Engineer: The target is a DUF3024 domain-containing protein from Desulfuromonadaceae, possibly a single domain of it, and the binder is a 94-residue minibinder.

Target: MALPELLKKSAEKLLTEFCSQREPCCEQNHTRLTFRIGGDRVTLIEERWAYLEQGRWLIQPMAQFRYNSGLVQWSLHYFNSSKKCWVFYLNVGPSLDLAKLLRHVDDDPLHMFWS

Starting design: SDLKDSFEFLLSNLEMPISSIDPGDYYKSALFLIFEAKEDEDASDEIKEIANEVEEKVEEAKAKEEKGSASKKEIEKLISEARILVKKAIKLVN

Folding the sequences together gives this model.
Amino acid sequence: MALPELLKKSAEKLLTEFCSQREPCCEQNHTRLTFRIGGDRVTLIEERWAYLEQGRWLIQPMAQFRYNSGLVQWSLHYFNSSKKCWVFYLNVGPSLDLAKLLRHVDDDPLHMFWS
Amino acid sequence: SDLKDSFEFLLSNLEMPISSIDPGDYYKSALFLIFEAKEDEDASDEIKEIANEVEEKVEEAKAKEEKGSASKKEIEKLISEARILVKKAIKLVN
């Protein structure tokens, strides 16, 4: 199910600002942040520049935010490579406030999102 | 389409020399891109079967690298086989 139009535009603005504010720090570390919105999900991606041979971007999952329209809440997920799926992040409950979940990703107290 | 882009990113990532990148980052990225391809609404059963074969090659390479039980040449052969499968998938999406 796709996001309601206003919620999609709000998420786009918030994610664009999140990624833009961190651009200087990411450039120093040879990374960049991008995001994708598809269906009811927003996926935050950290790309890493691999400079030794080819100069290509290595695509790494960082976080996924899923919107539950029935509960009017976002949930935060991390990618588990061993299980090959997005897993609900238990350290913060679902929230109607996407910005709150983004701050948790930024703070990353359990080192689950940033490489 | 997004599906073709996913396989093209995957091919590009698999073409990177394994020794130039943290192995954990390499395999995490590859497995994520395979997952994205398998979740794509446009992925046919044939495309999903190829994605599963790619996944098997990548997982085998990862396991052998983690155990230290294989030479770099053996691991590179597995990844080369995976690249061939990804190229096949790209042609099918076209």

What is the site like?

Analyst: It is mostly strands, with adjoining loops. The binder's first two helices and the loop between them cover the target's Leu58, Ile59, Pro61, Phe79 and Trp86, with charged residues such as Arg48, Arg56 and Lys84 around them. Every structure and binding verdict here comes from computation, not experiment.

Engineer: Each step is compared with the working design, the best so far. What does Ser12Thr do in the binder's first helix?

Analyst: It comes out level in the prediction, so Ser12 stays. Both residues make a backbone hydrogen bond with the target's Arg56. Threonine's extra methyl group also rests against that arginine, to no evident benefit.

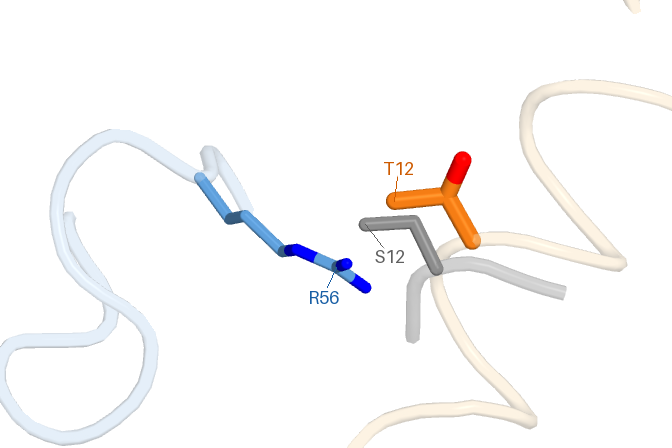
Ser12Thr beside Arg56, with the old side chain in gray, the new one in orange and target residues in blue. Only one of the repeated predictions is pictured each time, with dashes for its possible hydrogen bonds; a bond that most other predictions lack is treated as absent in the text.

Engineer: And Asp25Thr with Ser29Ile, in the second helix?

Analyst: The pair is far less likely to bind, by the model, and is dropped. Asp25 has a salt bridge to the target's Arg48 and a hydrogen bond to Gln60, while Ser29 touches Leu58 and bonds to the backbone of Ile59. The variant has no reliable placement. Lost polar contacts or crowding by isoleucine could be responsible, but the replacements cannot be judged separately.

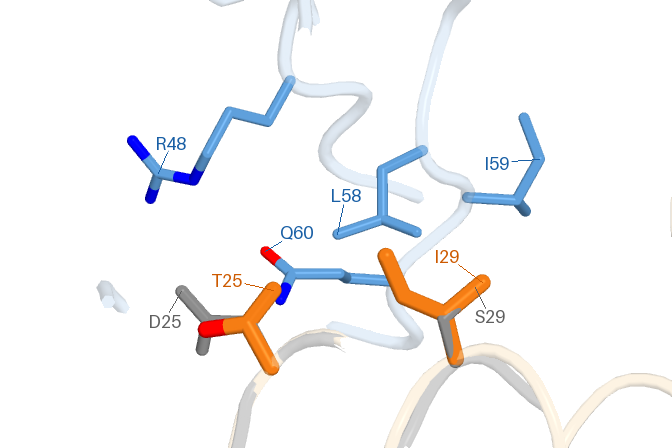
Asp25Thr and Ser29Ile, laid onto the earlier design's pose, near target Arg48, Leu58, Ile59 and Gln60.

Engineer: What about Asp2Phe, at the start of the first helix?

Analyst: That comes out far ahead in the prediction and becomes the working design. Aspartate makes no lasting contact, whereas phenylalanine lies against the target's Arg36, and the binder's Ser6 gains a hydrogen bond to the same arginine. Arginine offers a hydrocarbon stem and a flat end that suit a ring, so the gain plausibly comes from extending the interface. It holds even though Asp25 loses its bonds to Arg48 and Gln60.

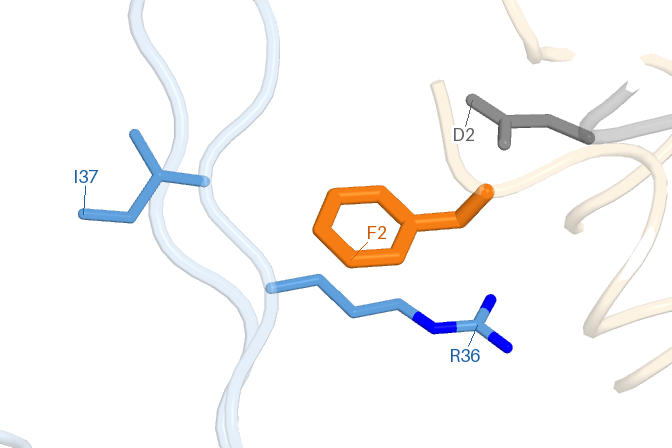
Asp2Phe with target Arg36 and Ile37.

Engineer: How does Phe32Asn fare in the second helix?

Analyst: It falls far behind in the prediction, and Phe32 stays. The ring sits among the target's Ile59, Pro61, Phe79 and Trp86. Asparagine is probably too small and polar for that hydrophobic cluster, and no trustworthy complex emerges.

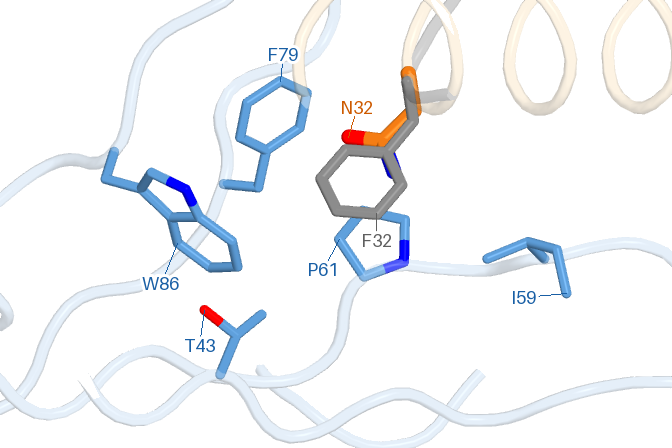
Phe32Asn, laid onto the earlier design's pose, among target Thr43, Ile59, Pro61, Phe79 and Trp86.

Engineer: What happens with Met16Arg, in the loop after the first helix?

Analyst: By the model, it is less likely to bind and is set aside. Methionine nestles against the target's Ala50, Arg56 and Leu58. Arginine gives this up for a backbone hydrogen bond with Arg56, and the binder's Ile21 loses touch with Leu58. Asp25 regains its salt bridge, but the lost nonpolar packing seems to matter more.

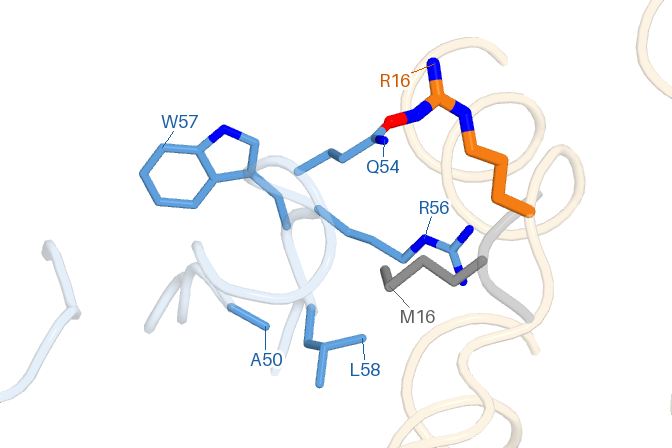
Met16Arg near target Ala50, Gln54, Arg56, Trp57 and Leu58.

Engineer: And Ser6Asp, in the first helix?

Analyst: It comes out behind in the prediction, so serine remains. The hydrogen bond to the target's Arg36 becomes a salt bridge, while the binder's Ser29 loses its packing on Ile59. The contacts do not clearly explain the decline, but pairing opposite charges does not guarantee a gain.

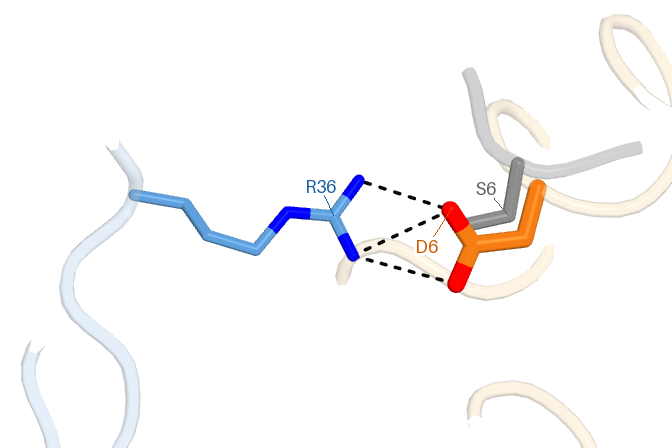
Ser6Asp beside target Arg36.

Engineer: What about Phe9Tyr in the first helix, together with Met16Gln?

Analyst: This variant is less likely to bind, by the model, and is not kept. Tyrosine lies on the target's Ile59 just as phenylalanine does. Glutamine still touches Arg56 but lets go of Ala50 and Leu58. That resembles the loss with arginine and points toward position 16, though tyrosine's hydroxyl may contribute.

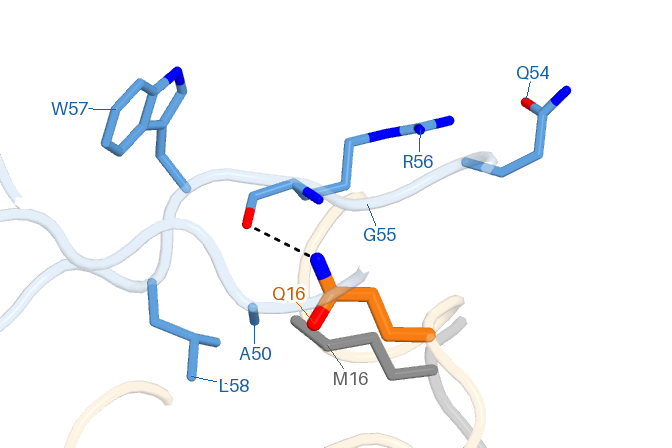
Met16Gln near target Ala50, Gln54, Gly55, Arg56, Trp57 and Leu58.

Engineer: Where does Asn13Glu, also in the first helix, land?

Analyst: Behind the working design in the prediction, so Asn13 stays. Asparagine only grazes the target's Leu58, and glutamate presses against it more fully. However, the binder's Glu15 loses its salt bridge to Arg56, and Ser29 its packing on Ile59. A charge beside a leucine may be unwelcome enough to unsettle nearby contacts.

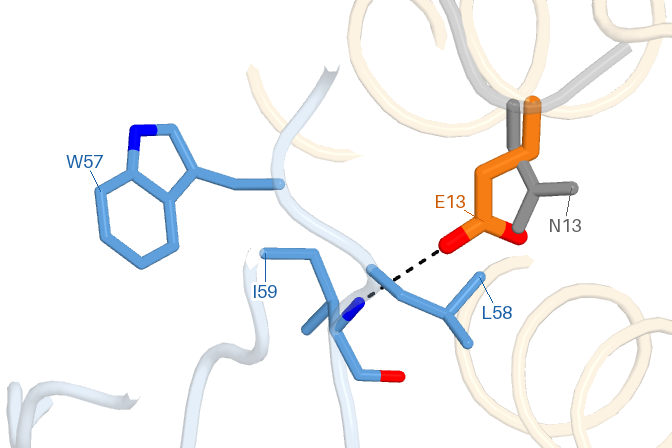
Asn13Glu next to target Trp57, Leu58 and Ile59.

Engineer: What does Phe32His do?

Analyst: It makes the design far less likely to bind, by the model, and is discarded. Phenylalanine's contacts with the target's Ile59, Pro61, Phe79 and Trp86 give way to an uncertain placement. Histidine is aromatic, but smaller and more polar. Together with asparagine, it suggests this spot needs hydrophobic bulk.

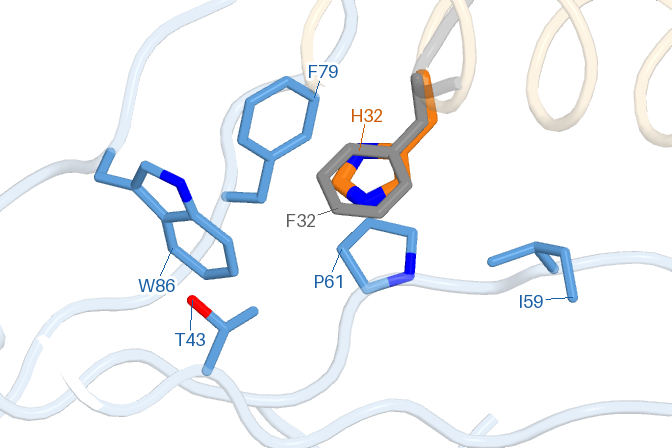
Phe32His, laid onto the earlier design's pose, among target Thr43, Ile59, Pro61, Phe79 and Trp86.

Engineer: And Phe35His, one helical turn along?

Analyst: This one is more likely to bind, by the model, and joins Phe2 in the working design. Phenylalanine touches the target's Phe79, Lys84 and Trp86. Histidine keeps Phe79, meets Cys85 and hydrogen bonds to the backbone of Lys84. Its polarity has a partner here, which may explain the contrast with position 32. The binder's Asn13 also gains hydrogen bonds to the backbone of Trp57 and Ile59, while Glu55 loses its salt bridge to Lys84.

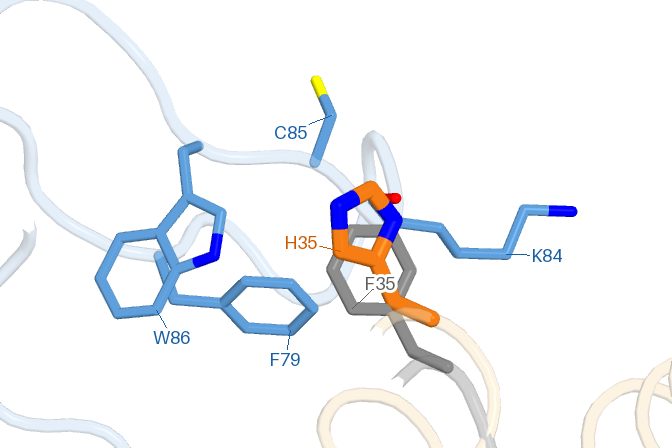
Phe35His with target Phe79, Lys84, Cys85 and Trp86.

Engineer: How about Met16Lys with Asp25Asn?

Analyst: The prediction puts them far behind, with no dependable pose, and neither is kept. Lysine brings a positive charge to where methionine meets the target's Ala50, Arg56 and Leu58. Asparagine removes the charge that pairs with Arg48 in the working design. Either or both could be the cause.

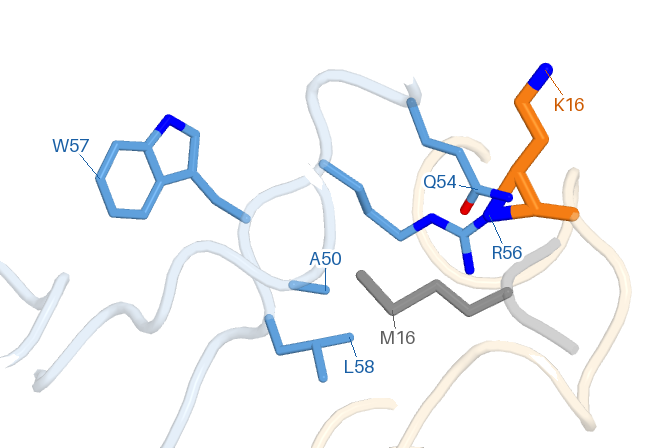
Met16Lys near target Ala50, Gln54, Arg56, Trp57 and Leu58.

Engineer: What about Ser6Gly?

Analyst: By the model, it is far less likely to bind, so Ser6 stays. Glycine has no hydroxyl for the hydrogen bond to the target's Arg36, and the binder finds no convincing position. Glycine also tends to loosen helices, which may add to the loss.

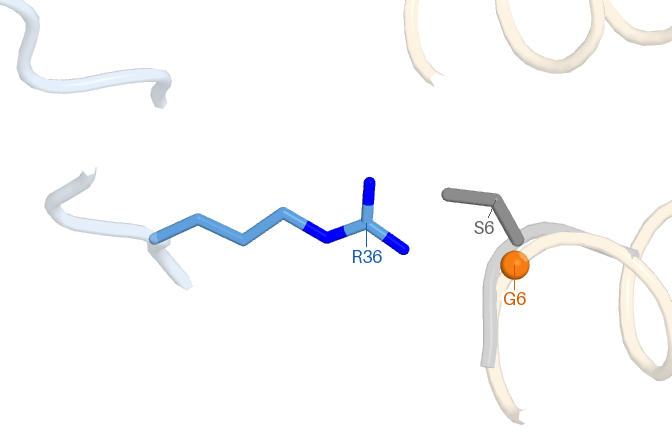
Ser6Gly, laid onto the earlier design's pose, beside target Arg36.

Engineer: And Phe2Met, with Lys62Arg in the third helix?

Analyst: The pair is about as likely to bind, by the model, and the working design stands. Methionine keeps phenylalanine's contact with the target's Arg36, adds a backbone hydrogen bond to it and reaches Ile37 and Gly38. Lys62 only brushes Ser81 and Ser82, and arginine makes no stable contact. Position 2 may therefore accept a large nonpolar side chain without a ring, though offsetting effects are possible.

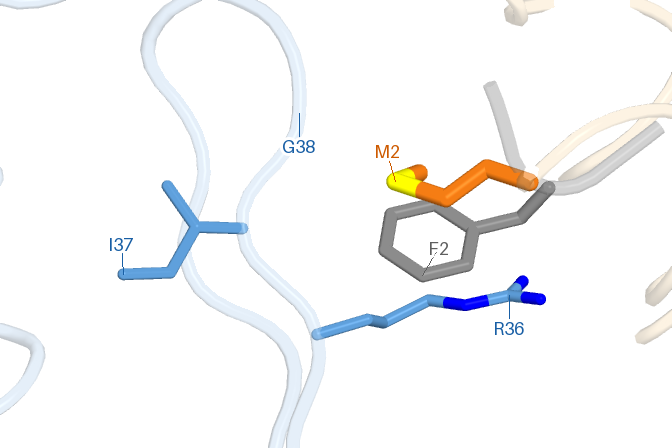
Phe2Met with target Arg36, Ile37 and Gly38.

Engineer: What follows from Leu33Ser, in the second helix?

Analyst: It comes out far behind in the prediction, and leucine is retained. Leu33 rests on the target's Ile59, as do the binder's Phe9 and Phe32. With serine the pose is unreliable, perhaps because a small polar residue opens a gap in that hydrophobic cover.

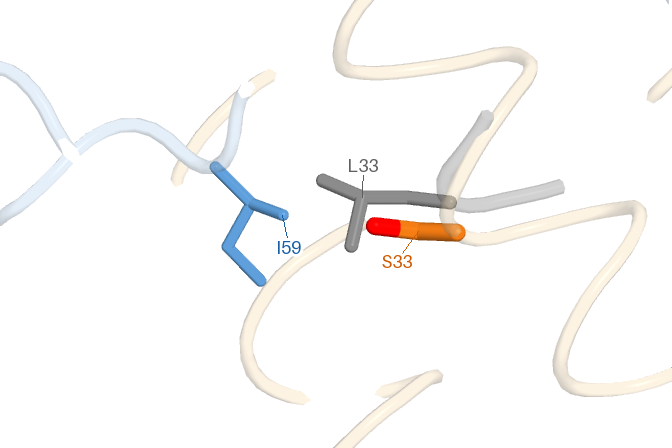
Leu33Ser beside target Ile59.

Engineer: And Asn13Lys together with Asp25Asn?

Analyst: That combination is far less likely to bind, by the model, and is dropped with no credible pose. Asn13 now touches the target's Leu58 and bonds to the backbone of Trp57 and Ile59. An amide can both donate and accept hydrogen bonds along a strand, which lysine's tip cannot. Asp25Asn again removes the charge facing Arg48, so the cause remains ambiguous.

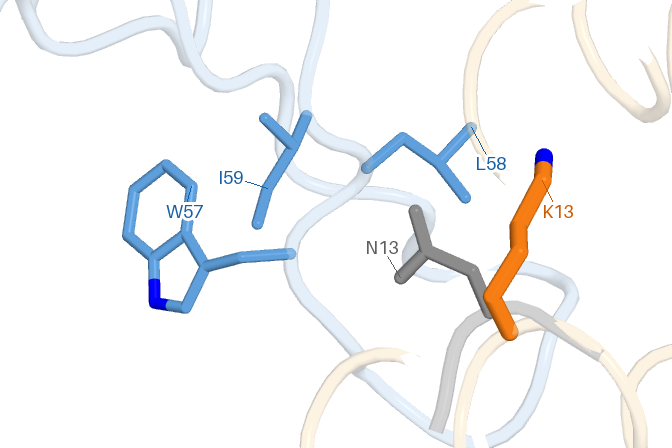
Asn13Lys next to target Trp57, Leu58 and Ile59.

Engineer: What about Phe9Met with Met16Ile?

Analyst: They come out ahead in the prediction, and both enter the working design. Met9 keeps phenylalanine's contact with the target's Ile59 and also reaches Arg36. Ile16 preserves the packing on Ala50, Arg56 and Leu58. The binder's Phe2 gains a backbone hydrogen bond to Arg36 and contact with Ile37 and Gly38, although Ser12, Asn13 and Ser29 each give up hydrogen bonding. The first helix may seat better, but neither replacement can be credited alone.

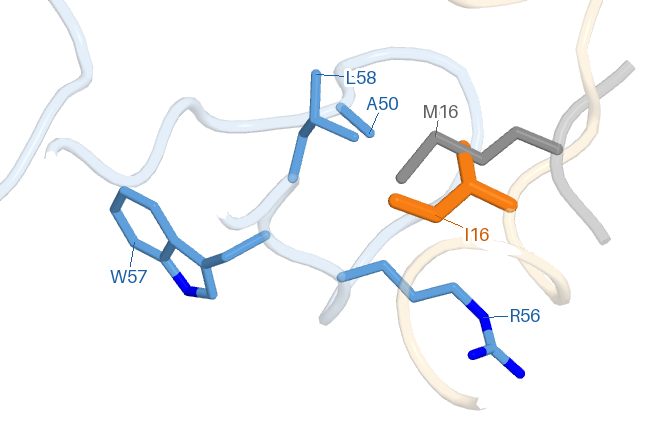
Met16Ile near target Ala50, Arg56, Trp57 and Leu58.

Engineer: Which design is best overall?

Analyst: The one carrying Asp2Phe, Phe9Met, Met16Ile and Phe35His. It is far ahead of the start in the prediction, with a confidently modelled interface.

Final design: SFLKDSFEMLLSNLEIPISSIDPGDYYKSALFLIHEAKEDEDASDEIKEIANEVEEKVEEAKAKEEKGSASKKEIEKLISEARILVKKAIKLVN

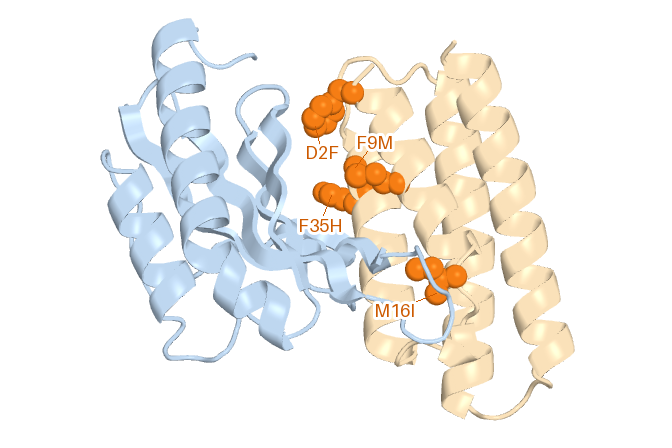
The whole final complex, with the target in pale blue, the binder in pale orange and side chains that differ from the start as orange spheres.

Engineer: So what does this target want from a binder?

Analyst: The predictions favor a hydrophobic center, with the binder's Phe32 against the target's Pro61, Phe79 and Trp86, and Leu33 and a nonpolar residue 9 over Ile59. They also favor a large nonpolar residue 2 against Arg36, and methionine or isoleucine at 16 against Ala50 and Leu58.

Polar side chains do well where they have a fitting partner: the binder's Ser6 with the target's Arg36, Asn13 with the backbone of Ile59, and His35 with the backbone of Lys84. Asp25 opposite Arg48 is prudent to keep, though it never changes alone and one improved design lacks that salt bridge.

The predictions argue against smaller polar residues at binder positions 32 and 33, glycine or aspartate at 6, and charged or polar residues at 16. Charge at 13 also fares poorly, with the clearest evidence coming from glutamate.